# Design review: a minibinder for the antibiotic biosynthesis monooxygenase of *Silicimonas algicola*

The target is the antibiotic biosynthesis monooxygenase from *Silicimonas algicola*; the sequence may be one domain of it.

Target sequence: MTSSFRIDRFKFPAEHRTALLEAVAATHEVLRTQSGFLRDMIAERTHADGRIEVQTMVEWDATADIPAIKARVKEAQRARAFDTAAALASWGAEADLGWWSEVQTPS

Starting binder sequence, 72 residues: MFEEYRRRLEEAVKGKDSFRAAMEAFQRMYFAILDELEARGGSEEEDERLREIYEAVKAGVRERFPEEAARY

The predicted pose of the binder on its target:
């Protein structure tokens, strides 16, 4: 079985860059401790209208227990009183979130 | 809705003749369902209910291929 990826994209007003990146970093710290974590990436670009787009990626081994990882992230968010939906709304963030399966190219 | 999610997962693994093939189909369908639930703003209660379905269907696949499942 192959790797899985969680890939998120957020597009938002530049004034919220620090707050959004702090939230992303907090979640990625939790993810890095989970069994099956392989690597992560956080990247950004600026759009012509001045908004910032952040793309995140986390790669998971095929043995990763995705439901348990989701539950752990929610638990960590509750512990720091962080409401993701409310935060995204207050930042005016457009979000594109998803789970992906690795594609192996023919050898 | 959750009855339909279970049906989709069970159908995805139906007819697969190895643990690897069944688990790959299971995971791909699970991700499709997970994306759909998240896009609707699924609650923690809905996440837990989906997790219960995930575990039930996964256990069924492991029971179909017990020797292969034991290696994973």
């Amino acid at each position: 079985m192959t790797s899985s990826f969680r890939i998120d994209r957020f597009k938002f007003p530049a004034e919220h860059r620090t707050a959004l990146l702090e939230a992303v970093a907090a979640t990625h710290e939790v993810l890095r401790t989970q069994s099956g974590f392989l690597r992560d990436m956080i990247a950004e670009r600026t759009h012509a209208d001045g908004r910032i787009e952040v793309q995140t990626m986390v790669e998971w081994d095929a043995t990763a227990d995705i439901p348990a990882i989701k539950a752990r992230v929610k638990e960590a968010q509750r512990a720091r009183a962080f409401d993701t939906a409310a935060a995204l709304a207050s930042w005016g963030a457009e979000a594109d979130l998803g789970w992906w399966s690795e594609v192996q190219t023919p050898s | 809705m959750f009855e339909e999610y279970r049906r989709r997962l069970e159908e995805a693994v139906k007819g697969k003749d190895s643990f690897r093939a069944a688990m790959e189909a299971f995971q791909r369908m699970y991700f499709a369902i997970l994306d759909e639930l998240e896009a609707r703003g699924g609650s923690e209660e809905e996440d837990e209910r989906l997790r219960e379905i995930y575990e039930a269907v996964k256990a069924g696949v492991r029971e179909r291929f017990p020797e292969e499942a034991a290696r994973y």

Nothing here was measured in a laboratory: the structures, contacts and effects on binding are all computational predictions.

## 1. F26M

The first mutation replaced the binder's Phe26, in helix 2, with methionine. Phe26 made no lasting contact with the target in the starting design, which served as the first parent sequence.

After F26M, the binder was predicted to hold on to the target far more loosely than the parent sequence did, and the parent was kept. The model could not place Met26 reliably, so there were no new contacts to read. As the phenylalanine was not touching the target, its aromatic bulk may have mattered to the binder's own packing, though that is only an inference.

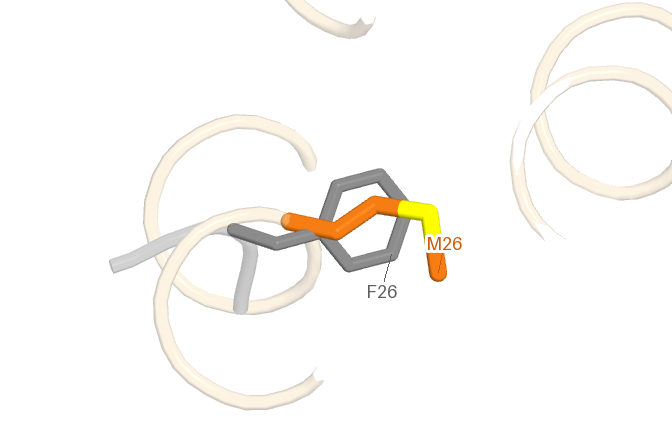
Close-up of F26M, with the old side chain in gray and the new one in orange; no target residue (these would be blue) is close enough to be drawn. In every panel, a dashed line is a polar contact in that particular model; the text goes by what most predictions agree on, which may be fewer bonds.

## 2. D35N

Asp35 sits in helix 2 of the binder. In the parent sequence it packed against the target's Gly98, and its side chain hydrogen-bonded to the backbone of the target's Trp99. The mutation to asparagine kept nearly the same size but removed the negative charge.

Under D35N, predicted affinity for the target went up, and the mutant became the new parent sequence. Asn35 kept the hydrogen bond to the Trp99 backbone and the packing on Gly98, and now also packed against Trp99. Nearby, the binder's Glu38 gained a salt bridge with the target's Lys70 and lost its packing on Leu97. A neutral amide probably suited this spot beside a tryptophan better than a full charge did.

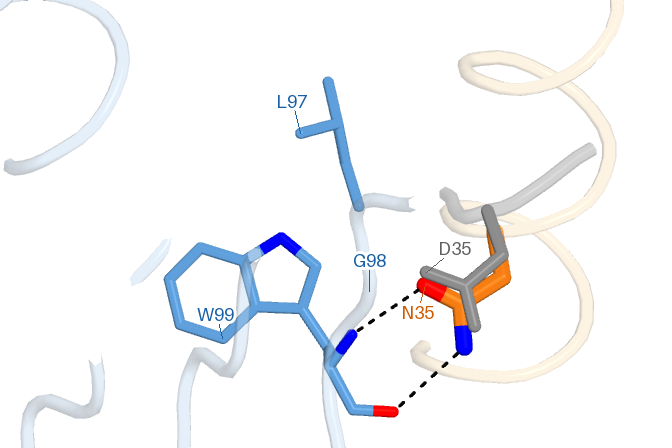
Close-up of D35N, with the target's Leu97, Gly98 and Trp99.

## 3. L34D

Leu34, also in helix 2, packed against the target's Lys70 and Trp99. This mutation exchanged a greasy side chain for a short, negatively charged one.

Annotation for L34D: predicted to be affinity-neutral, so the parent sequence stayed in place. Asp34 formed a salt bridge with Lys70, still packed on it, and hydrogen-bonded to Trp99. In return, Glu38 lost its own salt bridge with Lys70 and went back to packing on Leu97. The likely reading is a trade: the new polar contacts roughly paid for the lost hydrophobic one and for the salt bridge given up next door.

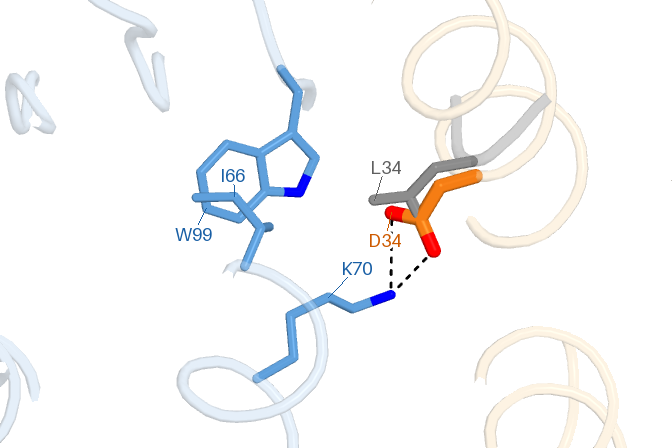
Close-up of L34D, with the target's Ile66, Lys70 and Trp99.

## 4. F31Q

Phe31 lay in the middle of helix 2 and touched four target residues: Ser4, Ile66, Trp99 and Trp100. The mutation put a polar glutamine in its place.

After F31Q, the binder was predicted to hold on to the target more loosely than the parent sequence did, and the mutant was dropped. Gln31 hydrogen-bonded to Ser4 and Ser101 and still packed on Trp99, but the contacts with Ile66 and Trp100 were gone. Two of the binder's arginines also lost contacts, Arg20 with the target's Met1 and Arg28 with Ser101. A polar side chain was probably a poor match for the tryptophan surface here, even with two new hydrogen bonds.

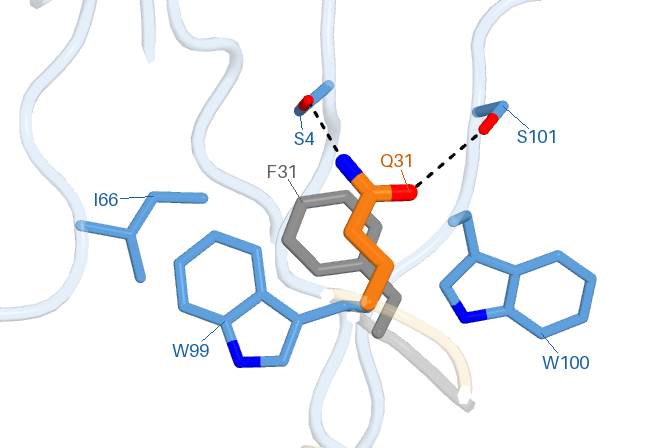
Close-up of F31Q, with the target's Ser4, Ile66, Trp99, Trp100 and Ser101.

## 5. L34W

This mutant returned to Leu34, which packed on the target's Lys70 and Trp99, and replaced it with tryptophan, a much larger side chain.

Under L34W, predicted affinity for the target went down sharply, and the parent sequence was retained. Trp34 actually touched more of the target than leucine had, reaching Ile66 as well as Lys70 and Trp99. Around it, however, the binder's Tyr30 lost its packing on Ile66, and Glu38 lost its salt bridge with Lys70. The inference is one of size: the large ring system seems to have crowded out its neighbors' contacts.

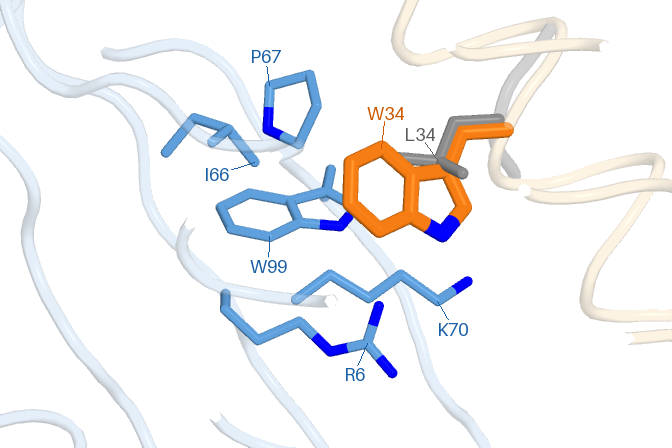
Close-up of L34W, with the target's Arg6, Ile66, Pro67, Lys70 and Trp99.

## 6. E55D

Glu55 is in helix 3 of the binder, close to the target's Asp65. Both are negatively charged, so the pairing is unfavorable on its face. The mutation to aspartate shortened the side chain and kept the charge.

Annotation for E55D: predicted to be affinity-neutral, with the parent sequence unchanged. Asp55 still sat close to Asp65 with the same charge. Since the mutation left that repulsion in place, a flat result is unsurprising.

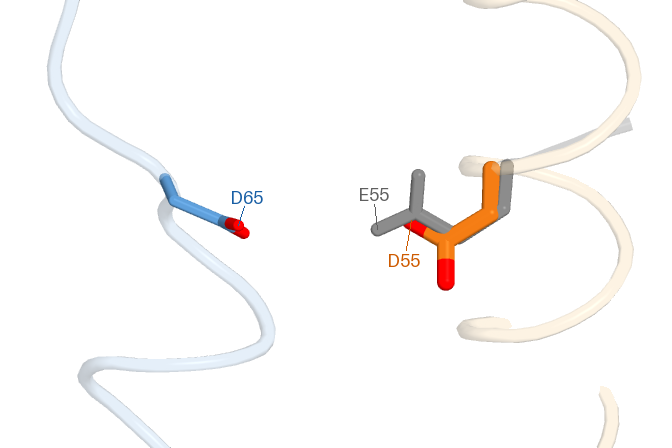
Close-up of E55D, with the target's Asp65.

## 7. K16A

Lys16 belongs to a loop ahead of helix 2 and had no lasting contact with the target. Alanine removed both its length and its positive charge.

After K16A, the binder was predicted to hold on to the target about as tightly as the parent sequence did, and the parent was kept. Ala16 touched nothing on the target either. Elsewhere, the binder's Gln27 lost a hydrogen bond to Ser4, and Arg28 lost its packing on Ser101. The contacts do not explain why those losses came without a predicted cost.

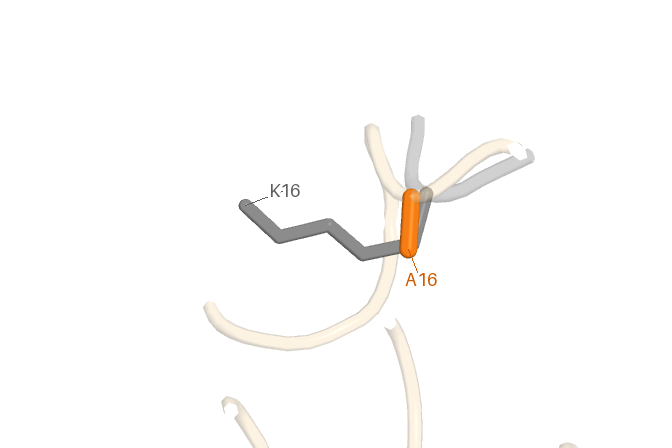
Close-up of K16A; no target residue is close enough to be drawn.

## 8. R40A

Arg40, near the end of helix 2, likewise made no lasting contact with the target. The mutation cut it back to alanine.

Under R40A, predicted affinity for the target held steady, and the parent sequence stayed. Ala40 made no contact, and no others changed. The arginine's charge and length appear to have contributed little from this position.

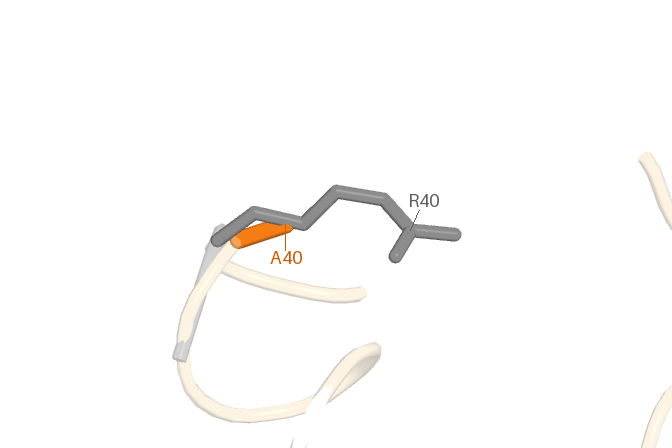
Close-up of R40A; no target residue is close enough to be drawn.

## 9. Y54E

Tyr54, in helix 3, packed against the target's Pro67. The mutation replaced its aromatic ring with a flexible, negatively charged side chain.

Annotation for Y54E: predicted to be strongly affinity-reducing, so the parent sequence was kept. Glu54 made no lasting contact with the target. The binder's Arg20 and Met23 both came away from the target's Met1, and Gln27 lost its hydrogen bond to Ser4. A charged chain probably could not replace an aromatic ring against proline.

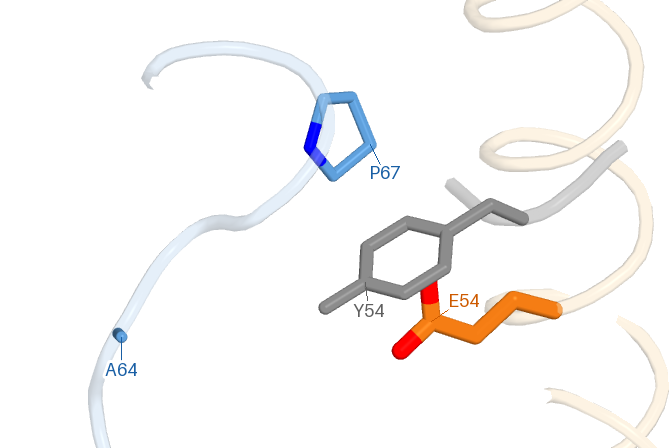
Close-up of Y54E, with the target's Ala64 and Pro67.

## 10. Y72F

Tyr72 is the binder's last residue, in a loop, and it packed on the target's Met1. Phenylalanine kept the ring and removed the hydroxyl.

After Y72F, the binder was predicted to hold on to the target about as tightly as the parent sequence did, and the parent remained. Phe72 no longer had a lasting contact with the target. The contact at this chain end therefore seems to have been worth little.

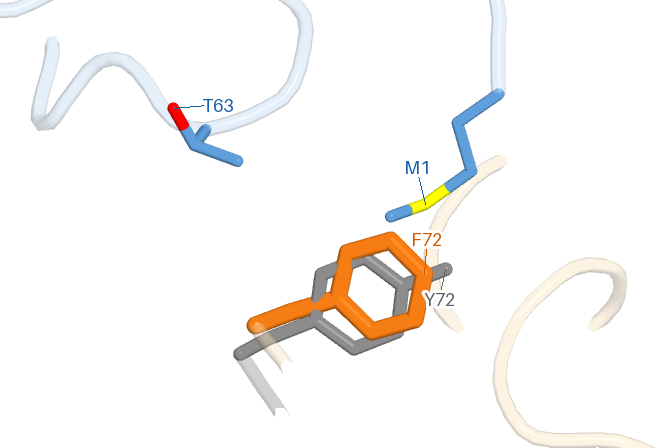
Close-up of Y72F, with the target's Met1 and Thr63.

## 11. R28K

Arg28, in helix 2, packed against the target's Ser101. Lysine kept the positive charge on a differently shaped side chain.

Under R28K, predicted affinity for the target held steady, and the parent sequence was not replaced. Lys28 made only marginal contact with Ser101. Keeping the charge may have been enough here, or the packing may have counted for little; this mutant cannot separate the two.

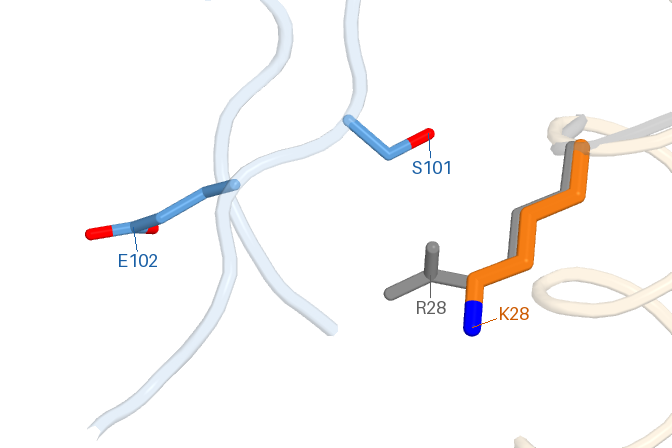
Close-up of R28K, with the target's Ser101 and Glu102.

## 12. F31V

This mutation returned to Phe31, which packed on the target's Ser4, Ile66, Trp99 and Trp100, and replaced it with valine: still hydrophobic, but much smaller and not aromatic.

Annotation for F31V: predicted to be affinity-enhancing. The mutant became the new parent sequence, carrying D35N and F31V together. Val31 itself touched only Trp99. Elsewhere, Arg20 gained a salt bridge with the target's Asp61, Met23 moved from Met1 to Thr63, and Glu24 packed on Met1. Leu34 lost its packing on Lys70, and Glu44 lost a salt bridge with Arg78. A small hydrophobic residue may have let the helix settle better against the target while still suiting the tryptophan.

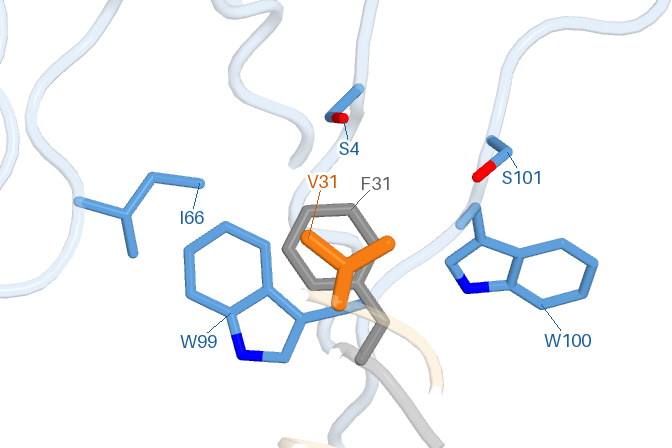
Close-up of F31V, with the target's Ser4, Ile66, Trp99, Trp100 and Ser101.

## 13. Y54M

In the new parent sequence, Tyr54 packed on the target's Pro67, and its side chain also hydrogen-bonded to the backbone of Ala64. Methionine is hydrophobic but has neither ring nor hydroxyl.

After Y54M, the binder was predicted to hold on to the target far more loosely than the parent sequence did, and the mutant was dropped. Met54 still packed on Pro67, but the hydrogen bond to Ala64 was gone. Arg20 lost its salt bridge with Asp61, Met23 its packing on Thr63, and Glu24 its hydrogen bond to the backbone of Thr2. New contacts from Val31 to Trp100, Leu34 to Ile66 and Glu44 to Lys74 did not make up for this. Hydrophobicity alone was probably not enough without the tyrosine's ring and hydroxyl.

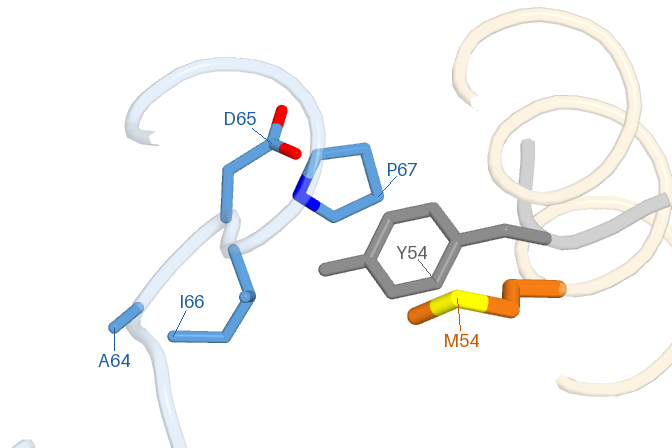
Close-up of Y54M, with the target's Ala64, Asp65, Ile66 and Pro67.

## 14. Q27N

Gln27, in helix 2, hydrogen-bonded to the target's Ser4 and to the backbone of Asp61, and packed on Ser4, Ala62 and Ile66. Asparagine carries the same amide on a shorter chain.

Under Q27N, predicted affinity for the target went down, and the parent sequence was retained. Asn27 hydrogen-bonded to the backbone of Ala62 and Ala64 and packed on Ile66, but lost Ser4 altogether. Arg20 gained packing on Thr63, and Glu24 gained contacts with Thr2. The shorter side chain probably could not reach everything glutamine had.

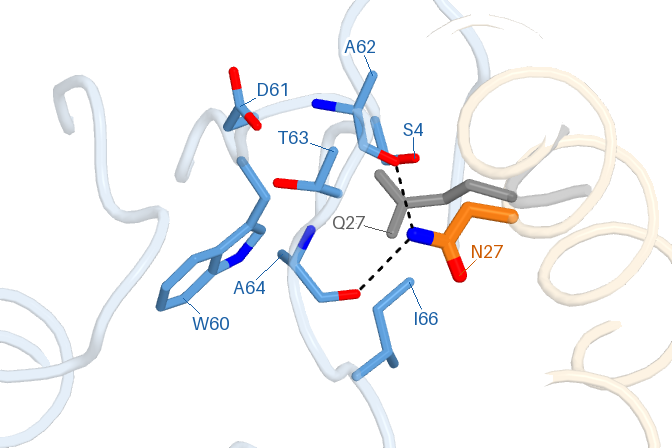
Close-up of Q27N, with the target's Ser4, Trp60, Asp61, Ala62, Thr63, Ala64 and Ile66.

## 15. Y30W

Tyr30, in helix 2, packed on the target's Ile66 and Pro67. Tryptophan is aromatic too, but larger.

Annotation for Y30W: predicted to be strongly affinity-reducing, with the parent sequence kept. Trp30 packed on the same two residues, and the only listed loss was Met23's contact with Thr63. These contacts do not account for so large a drop; the extra bulk may have fitted poorly.

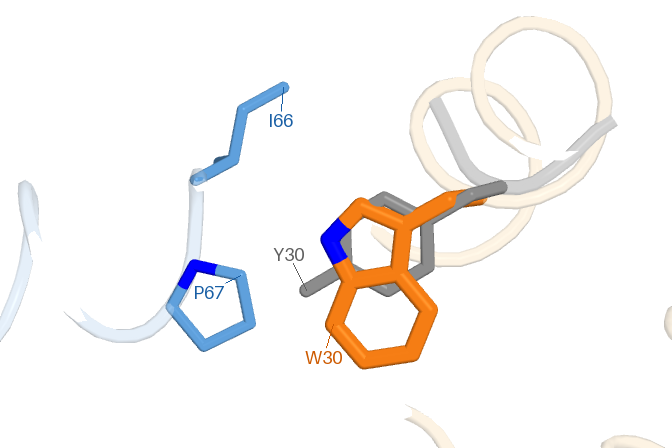
Close-up of Y30W, with the target's Ile66 and Pro67.

## 16. R6E

The binder's own Arg6, in helix 1, made no lasting contact with the target. Glutamate reversed its charge.

After R6E, the binder was predicted to hold on to the target about as tightly as the parent sequence did, and the parent stayed. Glu6 made no contact either, so even a reversed charge seems to have mattered little here.

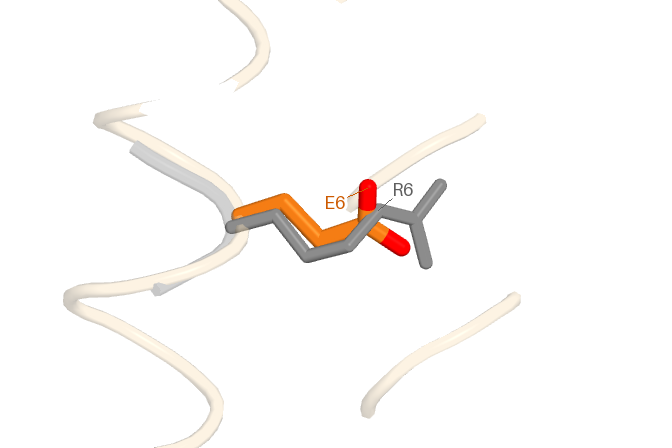
Close-up of R6E; no target residue is close enough to be drawn.

## 17. Y54E

This mutation had been made before, but in the earlier parent sequence with Phe31. Now Tyr54 both packed on the target's Pro67 and hydrogen-bonded to the backbone of Ala64.

Under Y54E, predicted affinity for the target went down sharply, and the parent sequence was kept. The model gave no reliable placement for Glu54, so its contacts cannot be described. As before, a charged chain was probably no substitute for the aromatic ring.

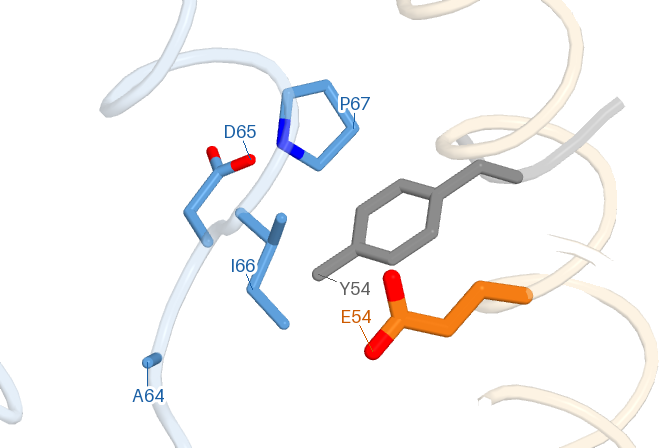
Close-up of Y54E in the later parent sequence, with the target's Ala64, Asp65, Ile66 and Pro67.

## 18. E55D

Glu55 was also revisited in the later parent sequence, where it still lay close to the like-charged Asp65 of the target.

Annotation for E55D: predicted to be affinity-neutral, and the parent sequence stood. Asp55 kept the same charge near Asp65, so the repulsion probably changed little.

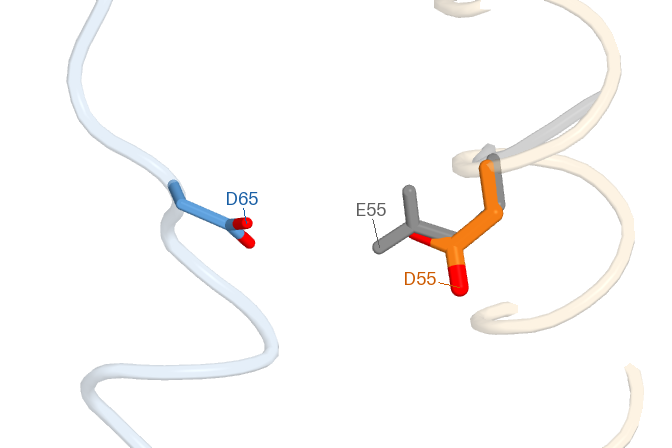
Close-up of E55D in the later parent sequence, with the target's Asp65.

## The final design

The best design overall was the mutant from the twelfth trial, which differs from the start by D35N and F31V. It was predicted to bind far better than the starting design.

Final binder sequence: MFEEYRRRLEEAVKGKDSFRAAMEAFQRMYVAILNELEARGGSEEEDERLREIYEAVKAGVRERFPEEAARY

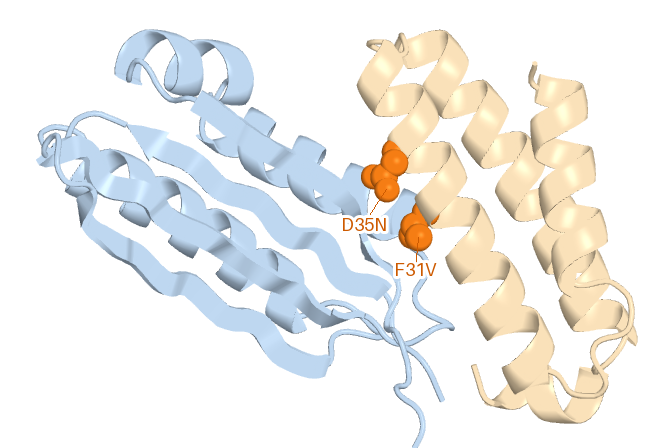
The whole final complex, with the target in pale blue, the binder in pale orange and the side chains that differ from the start as orange spheres.

## What this target wants from a binder

The predictions favor a binder that lays helix 2 across the target's Ser4, Ile66 and Trp99, with helix 3 adding a contact at Pro67. Tyr54 was the most clearly demanding contact position: glutamate and methionine both cost a great deal, so the aromatic tyrosine is best kept. Tyr30, on the same patch, did not tolerate the larger tryptophan, the only replacement tried.

Against Trp99, position 31 favored a small hydrophobic side chain over a large aromatic one, and a polar one did worst. Position 35 favored a neutral amide over a negative charge. Position 34 accepted leucine or aspartate, but not the bulk of tryptophan. At position 27, glutamine's length was preferred to asparagine's.

Glu38 bridged the target's Arg6 and Lys70 in the final model. It was never mutated, so its value is only suggested. Phe26 also deserves care despite touching nothing on the target.

Changes at positions 6, 16, 28, 40 and 72 were predicted to matter little, although each was tried with a single replacement. Glu55 still faces the like-charged Asp65, and aspartate did not relieve that; a neutral or positive side chain there remains untested. Above all, the predictions warn against adding bulk to helix 2 merely to gain contacts: tryptophan at position 34 touched more of the target and still fared far worse.